The starting design was a 64-residue minibinder that sat against its target, an Hsp20/alpha crystallin family protein from a Bryobacteraceae bacterium, by pairing two of its strands with strands of the target. Every structure and binding outcome described here was predicted by computation, and none was measured.

Target sequence: MTVFLFSAPRQVAEWSPAVDIYRTVNGWILKFDLAGVRLEDVHVHFGKRCVKLSGVRRDSMLEDFCTHYSMEITYSRFERTVDLPEDLDAVKSRLEYQDGILLVRITRREEKTNE

Starting binder sequence: QSKISFEILFEKGKDQGIYPKPQYPLSLRVIKDENGNIVLEVKDKNGKIYIYDKNSKLIEVIDQ

Backbone model:
């Protein structure tokens, strides 16, 4: 019996973007380094206690008549899951993209404290 | 470089009036509409799709 794959397997994420996490008075800011990524290739998921970033960084090399000498930049699918110490409980979010930096600002629901 | 920005309001367990808000959890992506304009697509827990323009205004809701 011959078994073969009729479609290519989904490519595994080969790159995990760096992220800085800021805790603000009313939530969080996540700052992702997405140098070279087009925003239309980014997917953001807000889960209960996490933010998942995924997508692909495409190589836009224009030169046709060259050989690879030394290659250090990963042009592949990427994925980063940011787990937070508490539920997001988000009431709004602001996404800003500029110069390869994605800022995800999360504003949480205001909670009242009882004594 | 141009800054691209979107703001989205969520409503956990409460809807006020006739202006719907996506229900958490959410999946977001930036796409281009049929005219090439940049829009934000937000899919909520019920599979409803909310389309926001570049000024963060809700312009379409698709109930799947």
């Amino acid at each position: 019996m011959t078994v073969f794959l009729f479609s290519a397997p989904r490519q595994v994420a080969e790159w995990s973007p760096a992220v800085d996490i800021y805790r603000t008075v009313n939530g969080w800011i996540l700052k992702f380094d997405l140098a070279g990524v087009r925003l239309e290739d980014v997917h953001v998921h807000f889960g209960k206690r996490c933010v998942k970033l995924s997508g692909v960084r495409r190589d836009s090399m224009l030169e046709d008549f060259c050989t690879h000498y030394s290659m250090e930049i990963t042009y592949s699918r990427f994925e980063r899951t940011v787990d937070l110490p508490e539920d997001l409980d988000a009431v709004k979010s602001r996404l800003e993209y500029q110069d390869g930096i994605l800022l995800v600002r999360i504003t949480r629901r205001e909670e009242k404290t009882n004594e | 470089q141009s800054k691209i920005s979107f703001e989205i309001l969520f409503e956990k367990g409460k809807d006020q009036g006739i202006y719907p808000k996506p229900q958490y959890p959410l999946s977001l992506r930036v796409i281009k509409d049929e005219n090439g304009n940049i829009v934000l697509e937000v899919k909520d827990k019920n599979g409803k799709i909310y389309i926001y323009d570049k000024n963060s205004k809700l312009i379409e809701v698709i109930d799947q």

In the binder's first strand, I4, F6, I8 and F10 made backbone hydrogen bonds with target Y97, L95, S93 and V91, respectively. In its second strand, L26 and L28 paired with target F46 and V44. Binder Y24, in the loop between the strands, lay against target F46, G47 and L88, while binder K3, E7 and K12 formed salt bridges with target E96, K92 and D89. This design served as the initial baseline.

The first variant changed I to R at position 4 of the binder, where the isoleucine had rested against target L39. Predicted binding was greatly reduced, and the binder could not be placed reliably. A long, charged side chain probably suited this leucine contact poorly.

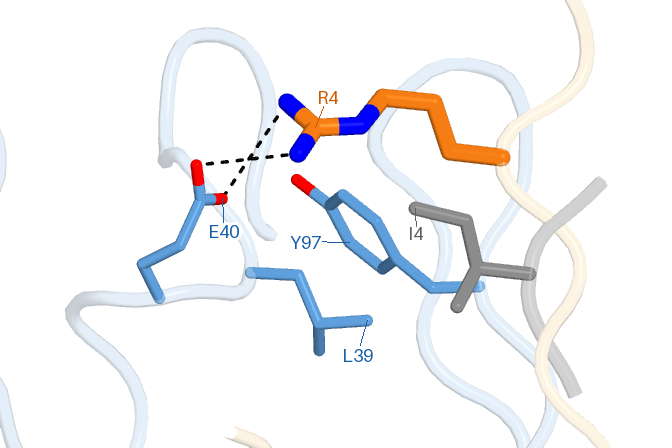
I to R at position 4 near target L39, E40 and Y97, with the old side chain gray, the new one orange and target residues blue. Throughout, dashed lines are the polar contacts of just the one model drawn; the description keeps to bonds found in a majority of the models.

Changing Y to V at position 24 removed the loop tyrosine that touched target F46, G47 and L88 and hydrogen-bonded to the G47 backbone. The variant was predicted to bind worse. Valine reached only G47, binder F10 lost its packing against target A90 and K92, and binder K21 came near the similarly charged target R109. Valine was likely too short to cover the hydrophobic patch.

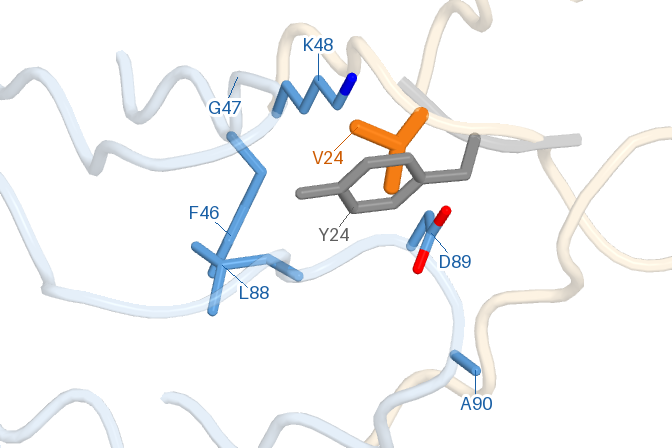
Y to V at position 24, with target F46, G47 and L88.

In the second strand, L to Y at position 28 replaced a leucine nestled against target F46 and L95. This variant came out far behind in the prediction, with no dependable binding arrangement. The space between those target residues may have been too tight for a rigid ring.

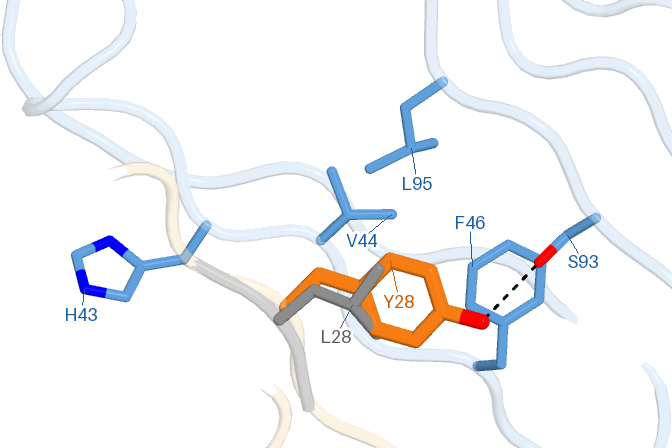
L to Y at position 28, with target V44, F46, S93 and L95.

The next variant combined F to E at position 10 with K to Q at position 12. The phenylalanine had contacted target F46 and the stretch from A90 to S93, and the loop lysine had paired with target D89. Predicted affinity was lower. E10 formed a salt bridge with target R109 but gave up the old packing and the backbone bond to V91, while Q12 had no lasting partner. Binder E7 and L9 also lost interactions with target K92. The new charge pair apparently could not make up for a loosened strand, although neither mutation was tested alone.

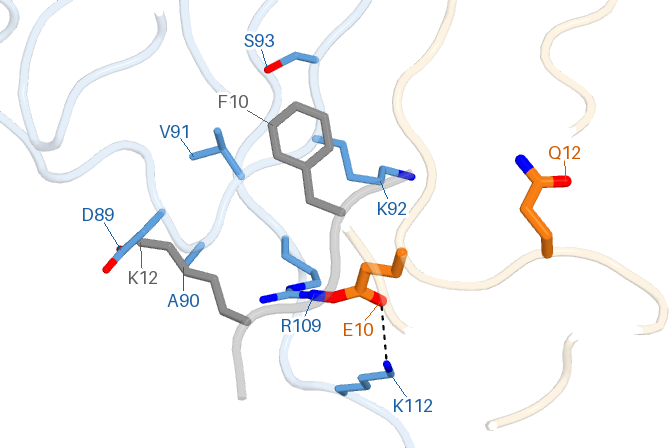
F to E at position 10 and K to Q at position 12, with target D89, V91, K92 and R109.

With L to F at position 28, phenylalanine took the place of the leucine touching target F46 and L95. The modelled interface deteriorated sharply, and no trustworthy placement emerged. Since phenylalanine lacks tyrosine's hydroxyl and fared similarly, the bulk or shape of the ring was the likelier problem in both.

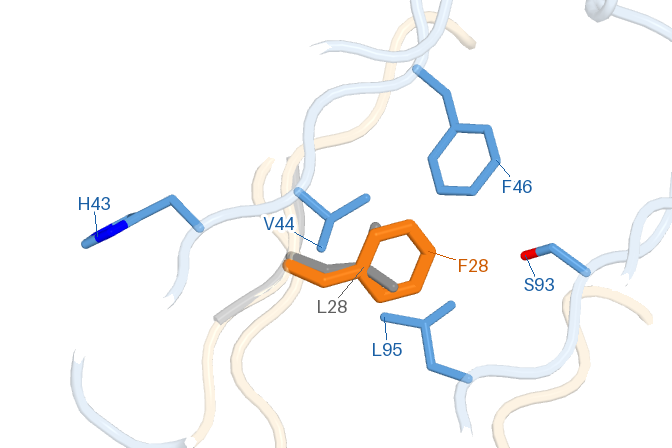
L to F at position 28, with target V44, F46, S93 and L95.

The mutation F to L at position 6 altered a first-strand residue whose backbone paired with target L95. Predicted affinity was much lower. The backbone bond survived, but binder L28 lost contact with target L95, and the salt bridge between binder K12 and target D89 disappeared. The contacts at position 6 did not explain so large an effect; the ring may have supported neighbouring binder side chains.

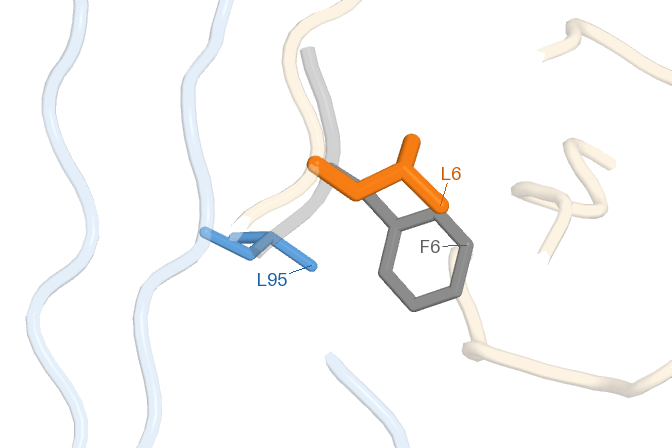
F to L at position 6, beside target L95.

Changing Y to F at position 24 took the hydroxyl from the tyrosine that lay on target F46 and L88 and bonded to the G47 backbone. Predicted binding was reduced. Phenylalanine kept the packing and extended it to target K48 and D89, but the hydrogen bond was gone, as was the packing of binder F10 against target A90 and K92. The hydroxyl may have helped seat an aromatic ring in a way that suited its neighbours.

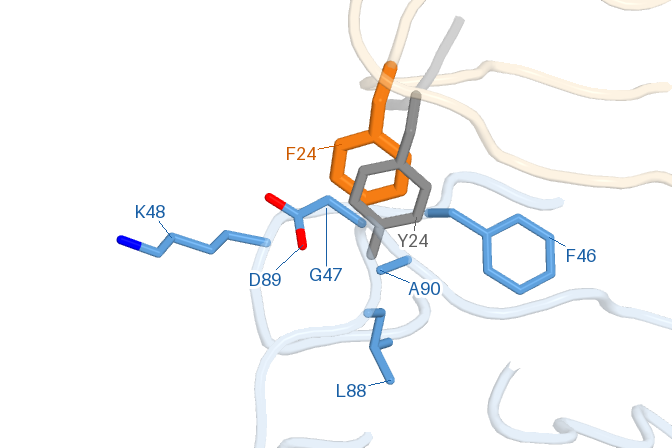
Y to F at position 24, with target F46, G47, K48, L88 and D89.

Another variant changed I to Y at position 4, where isoleucine touched target L39 and paired with the backbone of Y97. It was predicted to bind far worse. Tyrosine retained both interactions, and binder E11 gained a salt bridge with target R109, while binder F10 lost contact with target A90 and K92. These shifts did not clearly account for the size of the decline. Taken with the arginine result, it suggested a preference for a compact aliphatic side chain.

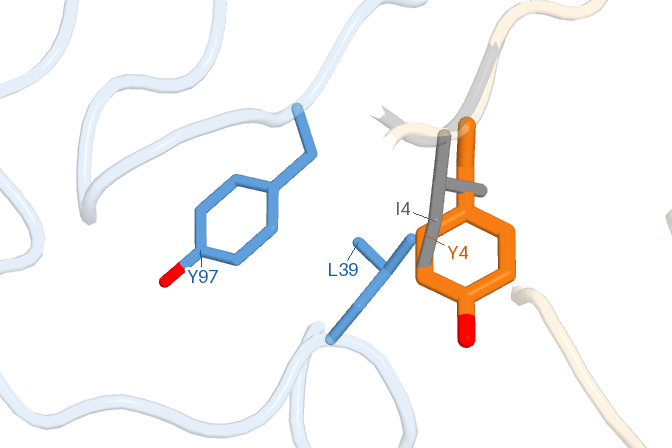
I to Y at position 4, with target L39 and Y97.

The charge reversal K to E at position 12 replaced the loop lysine that paired with target D89. Predicted binding was essentially unchanged, and the mutation was not kept. E12 made no consistent contact, but binder E11 now touched target V91 and formed a salt bridge with R109. Either the original salt bridge contributed little or these new contacts offset its loss.

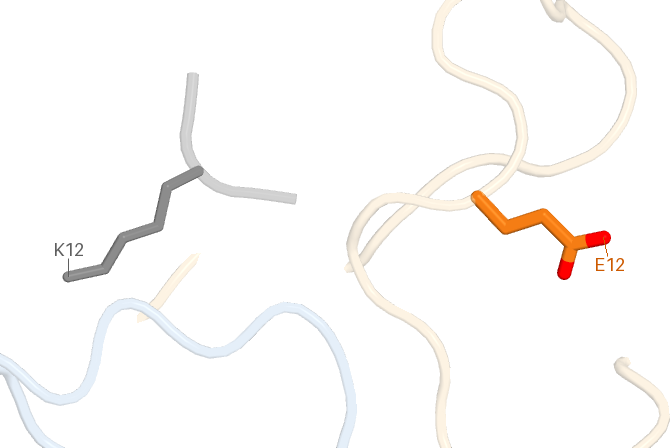
K to E at position 12, with the old binder overlaid on the new pose.

Two second-strand mutations came together, L to Y at position 26 and R to N at position 29. The leucine had touched target F46 and made backbone hydrogen bonds with H45 and F46, and the arginine had leaned on target H43. The pair came out behind in the prediction. Y26 kept its interactions with F46 but lost the H45 bond, while N29 stayed against H43 and hydrogen-bonded to it. Binder F10 parted from target F46, and binder K12 lost its salt bridge. Tyrosine may have crowded the area around F46, but its effect could not be separated from the asparagine's.

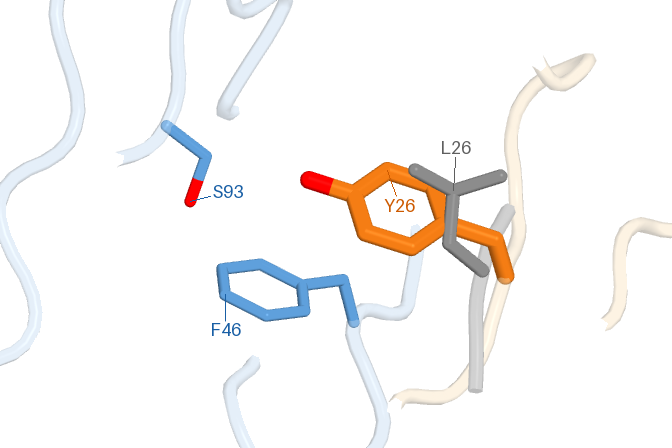
L to Y at position 26, with target F46 and S93.

Midway along the first strand, I to Y at position 8 enlarged the residue that paired with the backbone of target S93. Predicted binding was severely reduced, leaving the binder's position uncertain. A plausible reading was that the ring could not fit while the strands stayed close enough to pair.

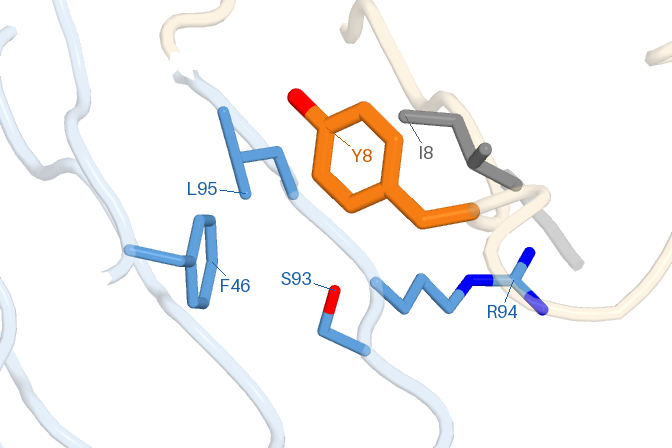
I to Y at position 8, with target F46, S93, R94 and L95.

A further variant joined K to Y at position 3 with L to Y at position 28. The lysine, just ahead of the first strand, had formed a salt bridge with target E96 and touched Q98; the leucine had contacted target F46 and L95. Predicted affinity was far lower, and no reliable complex emerged. Tyrosine at position 28 had done the same alone, so little could be learned about position 3.

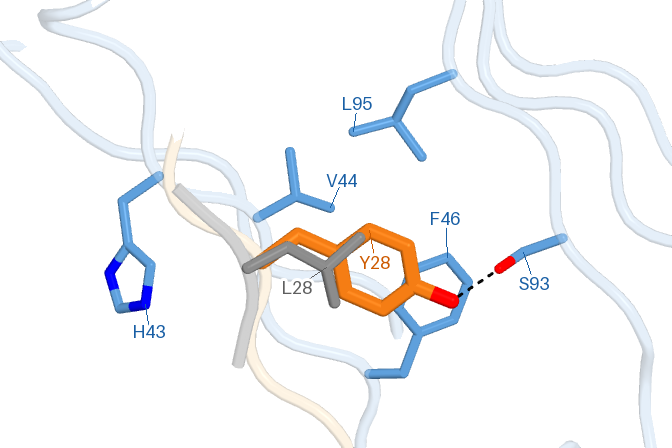
L to Y at position 28 in the double variant, with target V44, F46 and L95.

The mutation L to Q at position 28 put a polar side chain where leucine met target F46 and L95. Predicted binding was about unchanged, and the baseline kept its leucine. Glutamine preserved that packing and the backbone bond to target V44, and added a hydrogen bond to target S93. Binder E7 also gained a salt bridge with target R94. Set beside the aromatic variants, this implied that size and flexibility mattered more here than strict hydrophobicity.

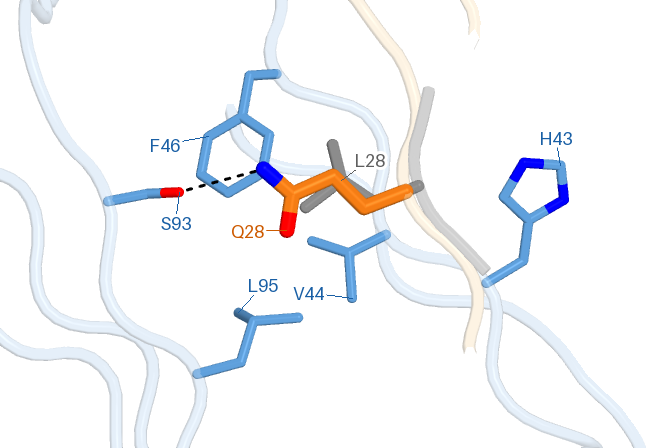
L to Q at position 28, with target V44, F46, S93 and L95.

Near the binder's N terminus, S to P at position 2 replaced a serine that only grazed target Y97 and Q98. Predicted binding was improved, and this variant became the baseline. Proline merely brushed Y97, while binder E7 gained packing against target K92 and binder K3 lost its salt bridge with target E96. The contacts offered no clear explanation, though proline's restricted backbone might have steadied the entry to the first strand.

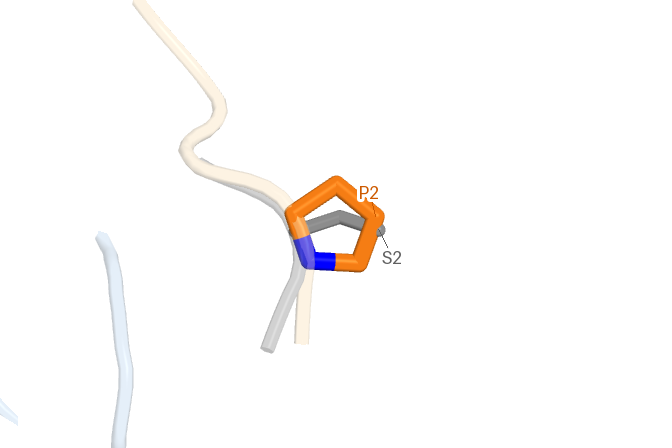
S to P at position 2 of the binder.

On the baseline carrying P2, S to Q at position 5 was combined with I to E at position 8. The serine had hydrogen-bonded to target R94, and the isoleucine had paired with the backbone of target S93. The variant fell far behind in the prediction and could not be positioned with any certainty. Partly burying a charge at position 8 was a possible cause, but the mutation at position 5 could also have contributed.

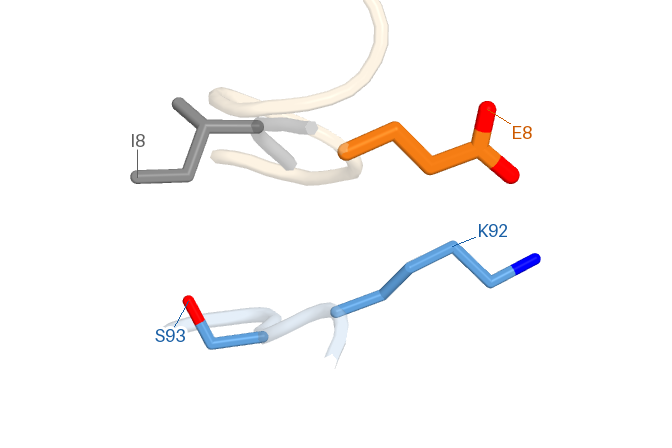
I to E at position 8, with target K92 and S93.

Further along the second strand, V to M at position 30 lengthened a side chain that touched target L39. The modelled interface deteriorated. Methionine still met L39, and binder I38 and Y24 gained contacts with target L39 and D89, respectively, while binder F10 lost target A90. The added contacts did not explain the outcome; perhaps the branched valine better supported the strand.

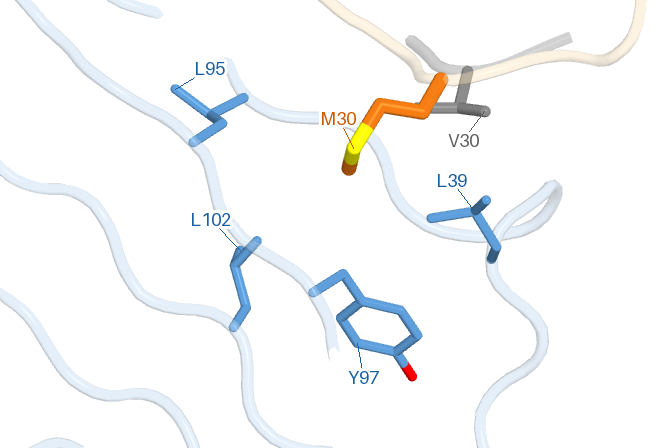
V to M at position 30, with target L39, L95, Y97 and L102.

Changing Y to K at position 24 placed a charge where tyrosine had covered target F46, G47 and L88. The variant was predicted to bind much worse. Lysine hydrogen-bonded to the backbone of target A90 but retained none of the packing, and binder E7 no longer lay against target K92. Leaving the hydrophobic patch uncovered probably cost more than the polar contact returned.

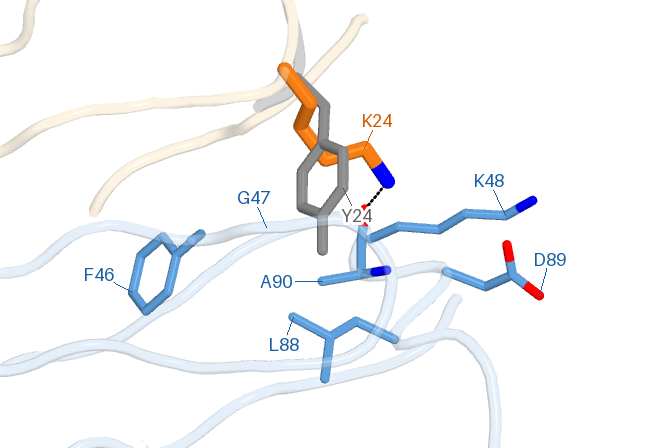
Y to K at position 24, with target F46, G47, L88 and A90.

The mutation L to A at position 26 shortened the second-strand leucine that rested on target F46 and bonded through its backbone to H45 and F46. Predicted affinity was higher, so A26 joined P2 in the baseline. Alanine kept only the backbone pairing with F46, and binder F10 and L28 lost packing against target F46 and V44, respectively. However, binder K12 now touched target V91, and binder Y24 reached target D89 and A90. Less bulk may have let the adjacent loop settle closer, a reading consistent with the earlier variant containing tyrosine here.

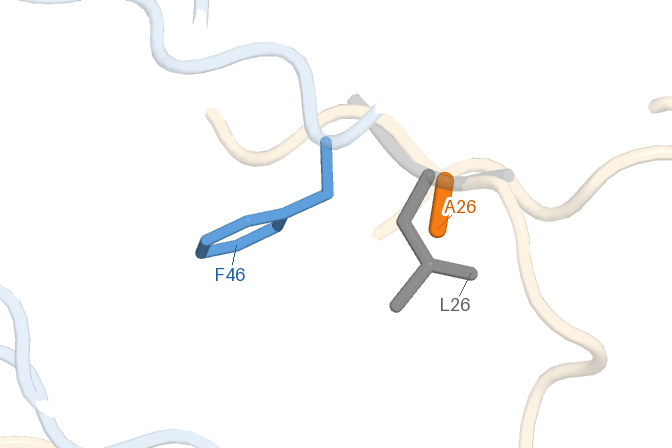
L to A at position 26, beside target F46.

On that baseline, I to V at position 8 was paired with Y to L at position 24. The isoleucine had made a backbone bond with target S93, and the tyrosine had contacted target F46, G47, L88, D89 and A90, with a hydrogen bond to G47. The modelled interface improved, and both mutations were kept. V8 preserved the strand pairing, while L24 touched just F46 and L88. Binder F10 gained a backbone hydrogen bond to target R109 but lost packing against A90 and K92. Binder K3 lost contact with target E96, and binder K21 approached the like charge of target R109. Leucine plausibly covered the hydrophobic patch that valine and lysine at position 24 had missed, and V8 may have eased the fit between strands, but neither mutation could be credited alone.

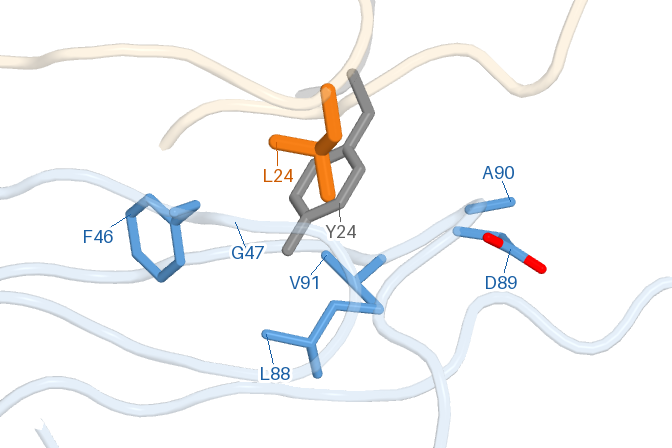
Y to L at position 24, with target F46, G47, L88, D89 and A90.

That variant was the best overall. It carried S to P at position 2, I to V at position 8, Y to L at position 24 and L to A at position 26, and was predicted to bind far better than the starting design, with a confidently modelled interface.

Final binder sequence: QPKISFEVLFEKGKDQGIYPKPQLPASLRVIKDENGNIVLEVKDKNGKIYIYDKNSKLIEVIDQ

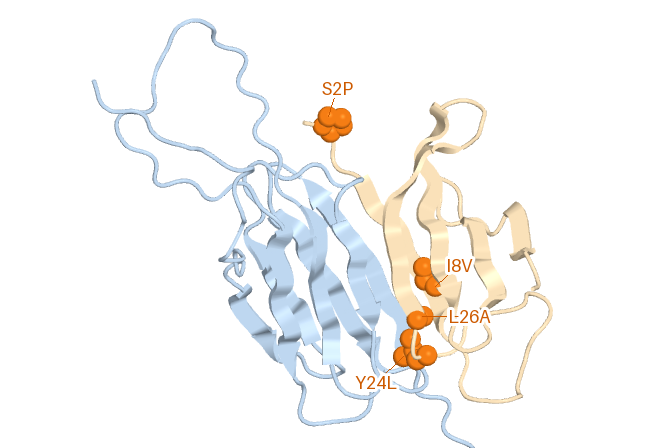
The whole final complex, with the target pale blue, the binder pale orange and the side chains that differ from the start as orange spheres.

Overall, the predictions favored a binder that paired with both target strands, through positions 4, 6, 8 and 10 along target V91 to Y97 and positions 26 and 28 along target V44 to F46. They favored compact, branched side chains at binder positions 4 and 30 against target L39, phenylalanine at position 6, and valine or isoleucine at position 8. Phenylalanine also seemed worth keeping at position 10, though it was only replaced in a double variant. Position 24 did best with a hydrophobic residue able to reach target F46 and L88, position 26 with a small alanine, and position 28 with leucine or the similarly sized glutamine. Proline was favored at position 2, whereas the salt bridges from binder K3 and K12 appeared dispensable. The predictions argued against aromatic rings at positions 4, 8 and 28, methionine at position 30, and charged side chains at positions 4 and 24, and probably at 8 and 10 as well.